Biochemist: We have an antibody Fv and its target, a VOC family protein from Gammaproteobacteria.

The target: MSVTSGVQHIGLSVSNLEESAEFFIKVLGWEEIKRREDYPAIFVKDDALTITLWKTQTEEPVKFDRKLNIGLHHLALRVKSKEALFQLVDVLKANKIEIEFEPTLIREGPSMHMMCYEPSGIRIEFYYPG

The starting design: VH: QVQLQESGPGLVKPSETLSLTCTVSGFSPHPHSDHWVRQAPGKGLEWLGVIYSSRSTVYNTPFTSRLTISVDTSKNQFSLKLSSVTAADTAVYYCARSEDDVIVHWGQGTLVTVSS VL: EIVLTQSPDFQSVTPKEKVTITCRASQSVGDDLHWYQQKPDQSPKLLIKHASELVSGIPSRFSGSGSGTDFTLTINSLEAEDAATYYCQQDEYTLYTFGQGTKLEIK

Predicted starting complex, target first:
Amino acid sequence: MSVTSGVQHIGLSVSNLEESAEFFIKVLGWEEIKRREDYPAIFVKDDALTITLWKTQTEEPVKFDRKLNIGLHHLALRVKSKEALFQLVDVLKANKIEIEFEPTLIREGPSMHMMCYEPSGIRIEFYYPG
Amino acid sequence: QVQLQESGPGLVKPSETLSLTCTVSGFSPHPHSDHWVRQAPGKGLEWLGVIYSSRSTVYNTPFTSRLTISVDTSKNQFSLKLSSVTAADTAVYYCARSEDDVIVHWGQGTLVTVSS
Amino acid sequence: EIVLTQSPDFQSVTPKEKVTITCRASQSVGDDLHWYQQKPDQSPKLLIKHASELVSGIPSRFSGSGSGTDFTLTINSLEAEDAATYYCQQDEYTLYTFGQGTKLEIK
Repeated sequence: MSVTSGVQHIGLSVSNLEESAEFFIKVLGWEEIKRREDYPAIFVKDDALTITLWKTQTEEPVKFDRKLNIGLHHLALRVKSKEALFQLVDVLKANKIEIEFEPTLIREGPSMHMMCYEPSGIRIEFYYPG
Repeated sequence: QVQLQESGPGLVKPSETLSLTCTVSGFSPHPHSDHWVRQAPGKGLEWLGVIYSSRSTVYNTPFTSRLTISVDTSKNQFSLKLSSVTAADTAVYYCARSEDDVIVHWGQGTLVTVSS
Repeated sequence: EIVLTQSPDFQSVTPKEKVTITCRASQSVGDDLHWYQQKPDQSPKLLIKHASELVSGIPSRFSGSGSGTDFTLTINSLEAEDAATYYCQQDEYTLYTFGQGTKLEIK
């Protein structure tokens, strides 16, 4: 028995707060649940996960770099069907989101995934487990 | 709700191309994709392929060299082309639509006979 | 390729009896196994999705069970209108496949 029971939330430092929030809300259909004006920060959720977005406190933030920076390599979000995964391609392109690669099998499948970068440059994976 | 209707010639000569169109009406708010399925007389259902909203296609293995599925979004249509047909391609052809990967909507089917 | 093998191929049944149809997959398909009914000269109709989820509008005498490789469709107290061919179908992998079908006839 593990002492923990999943993820309560994930905090992300973002350089483009409003645009990163719009990625989750408008592109992915998440809900804004809270806003802090003083940091600033915006909190968003889907059915299972809360993400708290925190504006970087400098005008020259260190860019996301999965190879050089200790921290997040990517964030993987589950999708429930192959159709949803392929539909995301259209939605991401329509919103000018940078796609690293479009849906492909993980090894021999049945899992499939794709990869993109949200507006602050954080690497986001969409994962269909099969 | 969502309705699908196949159209196209009921008779095709051997070695020619079988061409069918499916017209889709009604609205679905779910992610969806469009399929072709056939059924030879007295036989079971055989899945031919799917086209996703991104226009990506997957074809059943025996058909990869002969089958093309395409979409005309301006007409709410998707189509089937099966080249180099033989008598073995005689079947009822169904267009179908899946929601969340599950096929839920079917056309009424159209018989295509391959004969000289 | 995932092969779905149904049993039996054919069954003659009496109204009010319990009927069981099985579907065995050559590899695990999780719960991505669905059941369709096809009456003569009609299109297939979805009965059960995801192994056990009864579709809205389908009579409660239909039920499904199983996961992985072994699946069962059950008709409790068969009615005359249930005479049809039944297919299992999987979408776990990129290629969709159907079982060969099970034909039920009324005695």

How does the antibody sit?

Structural biologist: Its VH loops gather around the target helix bearing Lys82, Glu83 and Phe86, while VL reaches Lys82 and the loop residues Pro110 and Gly130. All structures and binding outcomes here come from computation, and none is a measurement. Numbering is sequential along each chain; antibody residues are marked VH or VL, and the rest are the target's.

Biochemist: What does VH aspartate 101 to asparagine do?

Structural biologist: The aspartate rests against Ser81 and Lys82 and hydrogen-bonds to the backbone of Lys82 and Glu83. This variant ranks far lower than the start, our baseline, and has no reliable placement. Asparagine is similar in size but neutral, so the charge probably matters, despite acidic Glu83 nearby.

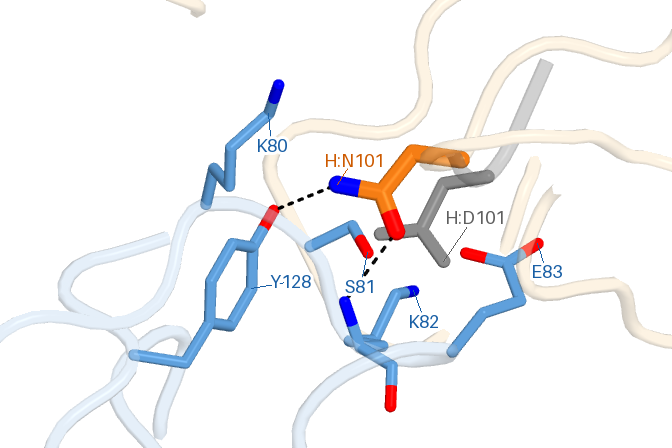
VH aspartate 101 to asparagine near Lys82 and Glu83, with the old side chain gray, the new orange and target residues blue. In every panel, a dashed line is a polar contact in that particular model; the discussion ignores those that don't recur across predictions.

Biochemist: And VL aspartate 32 to asparagine with VL tyrosine 93 to aspartate?

Structural biologist: The aspartate grazes Tyr128 and Gly130; the tyrosine leans on Pro110, its backbone hydrogen-bonding to Lys82. The ranking hardly moves. That bond survives, and VL Thr94 now meets Met112, perhaps offsetting the lost Pro110 contact.

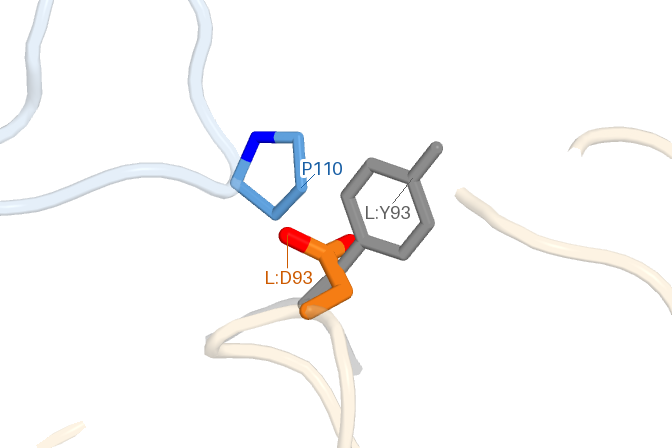
VL tyrosine 93 to aspartate beside Pro110.

Biochemist: What about VH serine 56 to lysine plus VH aspartate 101 to glycine?

Structural biologist: The serine touches Phe86, and the aspartate holds the start of the helix. The pair ranks far lower, with no dependable pose. Losing the carboxylate could explain it, though the lysine may contribute.

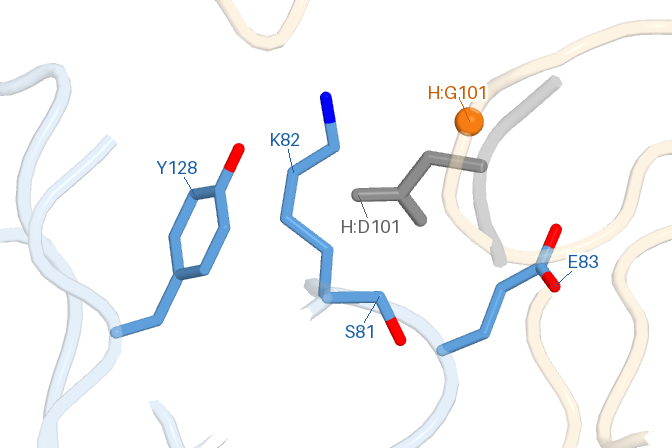
VH aspartate 101 to glycine, overlaid on the earlier pose near Lys82 and Glu83.

Biochemist: How does VL glutamate 92 to leucine fare?

Structural biologist: The glutamate lies against Pro110 and Gly130. Leucine ranks higher and becomes the baseline. It keeps both contacts, while VH Ser54 gains Phe86 and VH Asp100 forms a salt bridge with Lys80. A nonpolar side chain probably suits the proline ring better than an acid does.

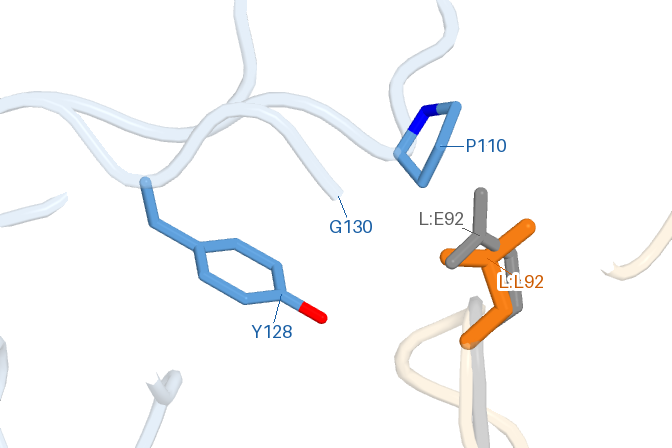
VL glutamate 92 to leucine among Pro110, Tyr128 and Gly130.

Biochemist: Take VL aspartate 32 to serine with VL threonine 94 to tryptophan.

Structural biologist: The aspartate only brushes Tyr128 and Gly130, as the threonine does Lys82, Leu105 and Met112. This ranks about level, so the baseline stays. Tryptophan settles against Phe86, Leu105 and Met112, but serine makes no lasting contact and the Lys80 salt bridge goes. Gains and losses may cancel.

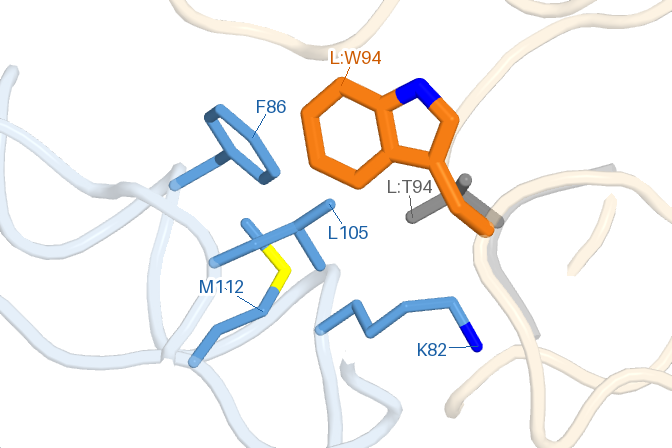
VL threonine 94 to tryptophan with Lys82, Phe86, Leu105 and Met112.

Biochemist: And VH serine 54 to arginine with VH aspartate 100 to glycine?

Structural biologist: The serine sits against Phe86 and Val89; the aspartate pairs with Lys80 and bonds through its backbone to Glu83. The variant ranks far lower and cannot be placed with confidence. Arginine might crowd the helix, or glycine might loosen its loop.

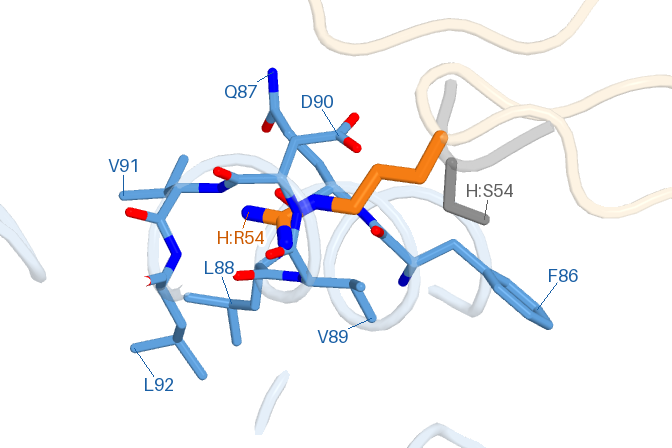
VH serine 54 to arginine, overlaid on the earlier pose near Phe86, Val89 and Asp90.

Biochemist: What of VH valine 58 to phenylalanine?

Structural biologist: The valine has no consistent target contact. The rank is essentially unchanged, and the mutation is left behind. The ring reaches Phe86, but the Lys80 salt bridge disappears, possibly an even trade.

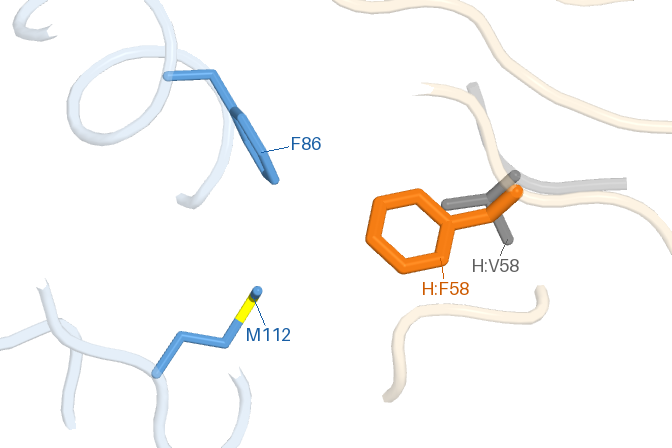
VH valine 58 to phenylalanine near Phe86 and Met112.

Biochemist: How about VH proline 31 to valine plus VH aspartate 101 to tyrosine?

Structural biologist: The proline covers Glu83, Ala84 and Gln87, and in this baseline the aspartate also forms a salt bridge with Lys82. Together the mutations rank far lower, leaving the pose uncertain. The missing acid is a likely cause, but the valine's share is unknown.

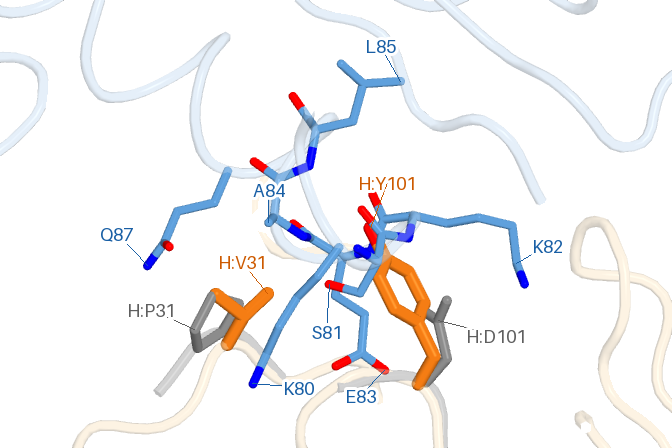
VH proline 31 to valine and VH aspartate 101 to tyrosine, overlaid on the earlier pose near Lys82, Glu83 and Gln87.

Biochemist: And VH serine 33 to alanine with VL threonine 94 to valine?

Structural biologist: The serine hydrogen-bonds to Glu83, while the threonine skims Lys82, Leu105 and Met112. This variant ranks higher, and both mutations carry forward. Alanine touches Glu83 without those bonds, valine rests on Lys82, and the VL Leu92 backbone bonds to Tyr128, though the Lys80 salt bridge is lost. Nonpolar packing may outweigh the polar losses, but neither mutation can be credited alone.

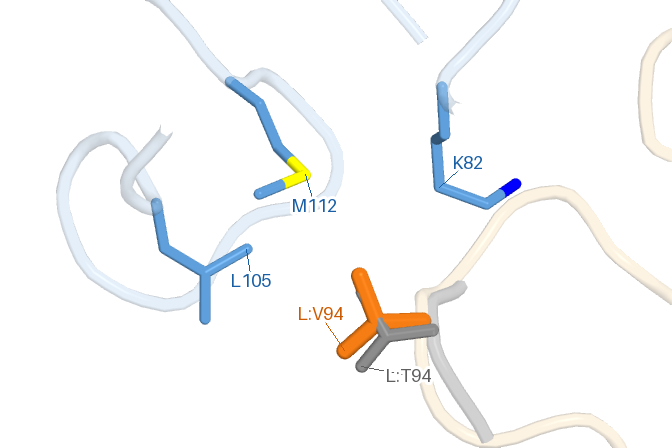
VL threonine 94 to valine near Lys82, Leu105 and Met112.

Biochemist: What happens with VH serine 53 to tryptophan and VH aspartate 100 to histidine?

Structural biologist: The serine hydrogen-bonds to Asp90, and the aspartate's backbone to Glu83. The result ranks far lower. Both positions still make those bonds, and tryptophan adds packing against Gln87 and Asp90, yet VL Leu92 loses its Tyr128 bond and VL Val94 leaves Lys82. Extra bulk may shift the antibody, or the lost charge may matter.

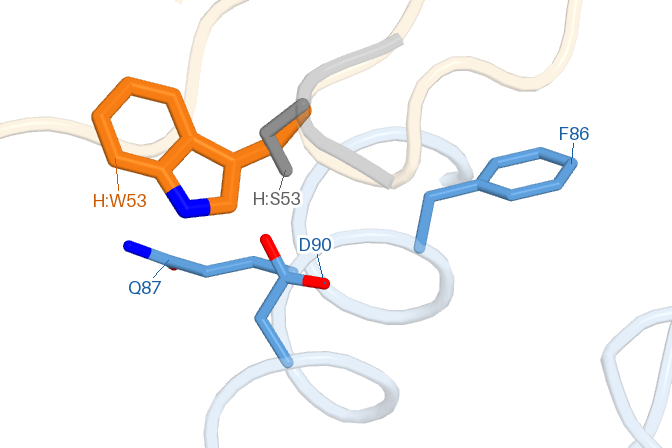
VH serine 53 to tryptophan beside Phe86, Gln87 and Asp90.

Biochemist: Consider VH aspartate 101 to threonine with VL tyrosine 93 to phenylalanine.

Structural biologist: The aspartate grips Lys82 and Glu83, and the tyrosine contacts Pro110. These rank far lower, without a trustworthy pose. Phenylalanine keeps the ring, so suspicion falls mainly on threonine replacing the carboxylate.

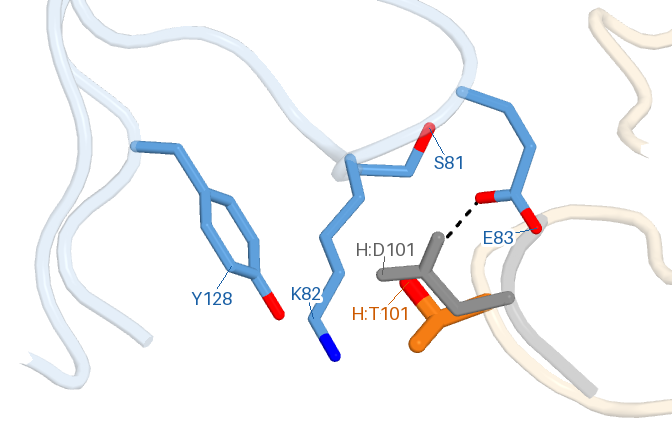
VH aspartate 101 to threonine near Ser81, Lys82 and Glu83.

Biochemist: And VH aspartate 101 to tyrosine by itself?

Structural biologist: It replaces that same grip on Lys82 and Glu83, and ranks far lower. No convincing placement emerges, so this mutation is damaging even with VH Pro31 intact, presumably because a neutral ring cannot stand in for a compact acid.

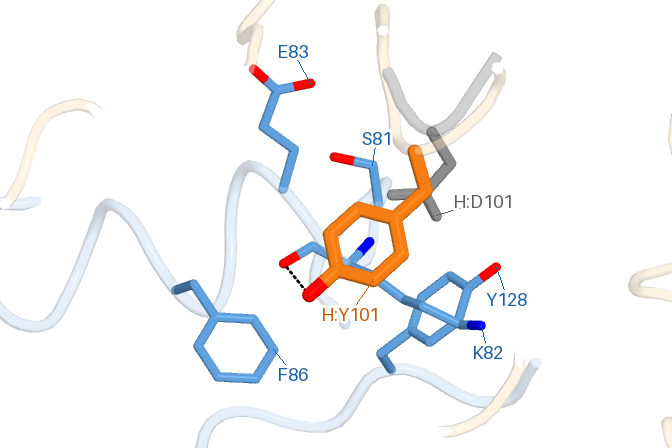
VH aspartate 101 to tyrosine with Lys82, Glu83, Phe86 and Tyr128.

Biochemist: What does VL glycine 30 to lysine do?

Structural biologist: The glycine makes no regular contact with the target. Lysine ranks higher and joins the baseline. It lies against Gly130 and hydrogen-bonds to its backbone. Gly130 ends the modelled chain, so a positive charge may suit the terminal carboxylate.

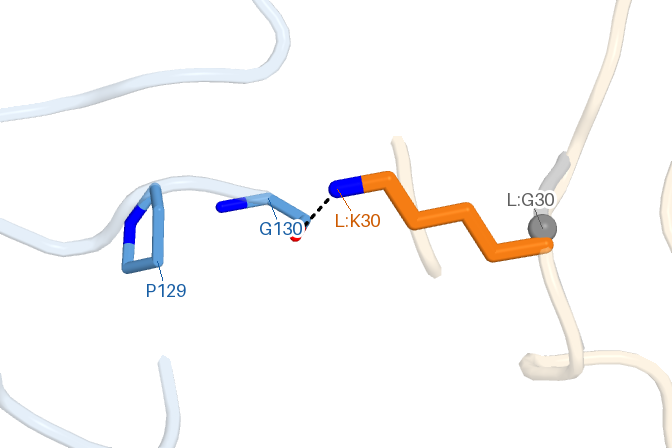
VL glycine 30 to lysine beside Pro129 and Gly130.

Biochemist: How about VH valine 58 to phenylalanine again, with VL aspartate 32 to histidine?

Structural biologist: The valine still lacks a steady partner, and the aspartate grazes Tyr128. The pair ranks higher, giving a new baseline. Phenylalanine meets both Phe86 and Met112, histidine still only grazes Tyr128, and VL Tyr93 gains Gly109. Phenylalanine alone made little difference on an earlier baseline, so the gain could reflect its broader packing, the removed acid, or both.

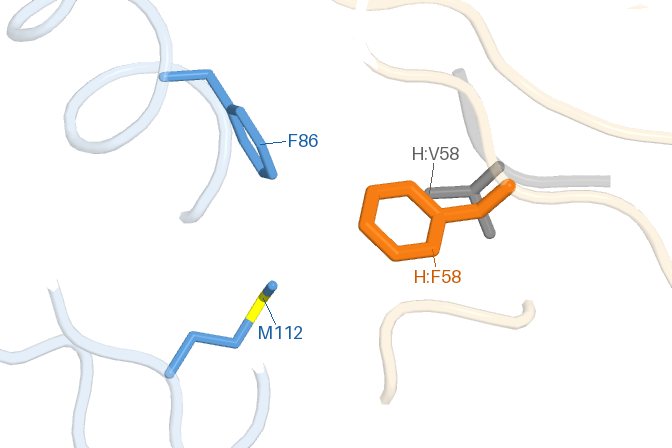
VH valine 58 to phenylalanine with Phe86 and Met112.

Biochemist: And VL aspartate 91 to lysine?

Structural biologist: The aspartate's backbone hydrogen-bonds to Lys82. With lysine, the design ranks far lower. That bond remains, but the one from VL Leu92 to Tyr128 goes. A positive charge near Lys82 may repel it and disturb the loop.

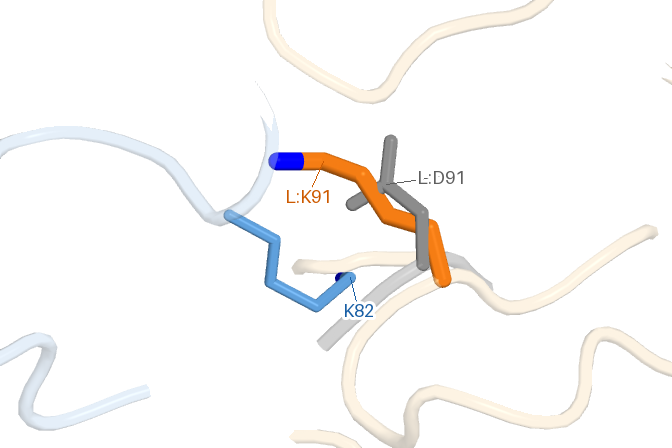
VL aspartate 91 to lysine beside Lys82.

Biochemist: What about VH glutamate 99 to arginine?

Structural biologist: The glutamate has only a glancing contact with Glu83. The variant ranks about the same, and the baseline stands. Arginine is equally peripheral, which probably explains why reversing the charge is tolerated.

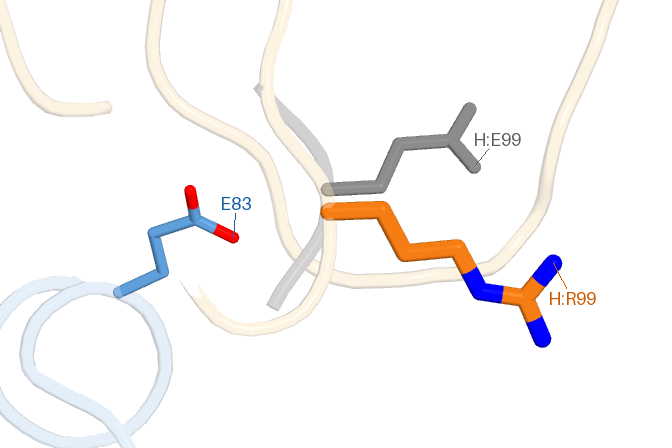
VH glutamate 99 to arginine near Glu83.

Biochemist: And VH histidine 32 to asparagine with VH aspartate 101 to phenylalanine?

Structural biologist: The histidine brushes Glu83, while the aspartate bonds to Lys82 and Glu83. This ranks far lower, its pose unresolved. That fits the other replacements of this aspartate, though the asparagine's effect cannot be separated.

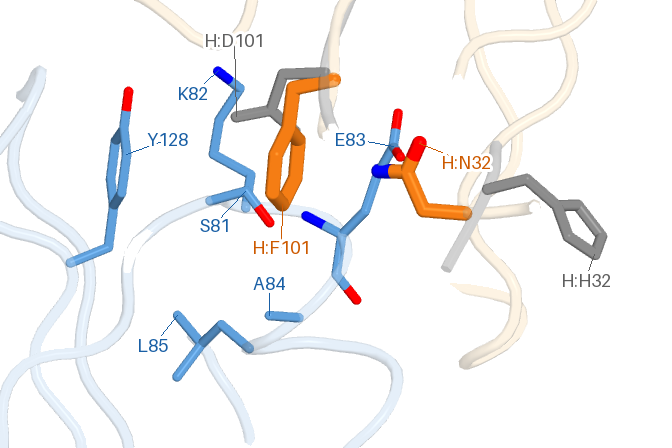
VH histidine 32 to asparagine and VH aspartate 101 to phenylalanine, overlaid on the earlier pose near Ser81, Lys82 and Glu83.

Biochemist: Which design is best overall?

Structural biologist: The one carrying VH Ala33 and Phe58 with VL Lys30, His32, Leu92 and Val94. It ranks far higher than the start, and its interface is confidently predicted.

Its sequences: VH: QVQLQESGPGLVKPSETLSLTCTVSGFSPHPHADHWVRQAPGKGLEWLGVIYSSRSTFYNTPFTSRLTISVDTSKNQFSLKLSSVTAADTAVYYCARSEDDVIVHWGQGTLVTVSS VL: EIVLTQSPDFQSVTPKEKVTITCRASQSVKDHLHWYQQKPDQSPKLLIKHASELVSGIPSRFSGSGSGTDFTLTINSLEAEDAATYYCQQDLYVLYTFGQGTKLEIK

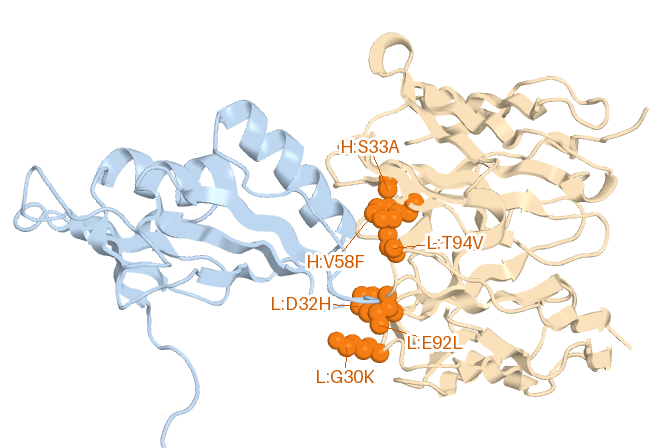
The whole final complex, with the target pale blue, the antibody pale orange and side chains that differ from the start as orange spheres.

Biochemist: So what does this target want from a binder?

Structural biologist: The predictions favor aspartate at VH 101, where a small acid can meet the backbone at the helix's start and pair with Lys82. Around it, VH Pro31, Ala33, Tyr52 and Ser98 enclose Glu83, and small serines at VH 53, 54 and 56 follow the helix. An aromatic ring at VH 58 fits against Phe86 and Met112, though its own benefit is unproven.

On VL, they favor leucine at 92 against Pro110, lysine at 30 reaching Gly130, and keeping aspartate at 91; valine at 94 fits beside Lys82. They argue against replacing VH Asp101 or putting lysine at VL 91. Less certainly, because those mutations came in pairs, they also disfavor bulk at VH 53 or 54 and losing VH Asp100.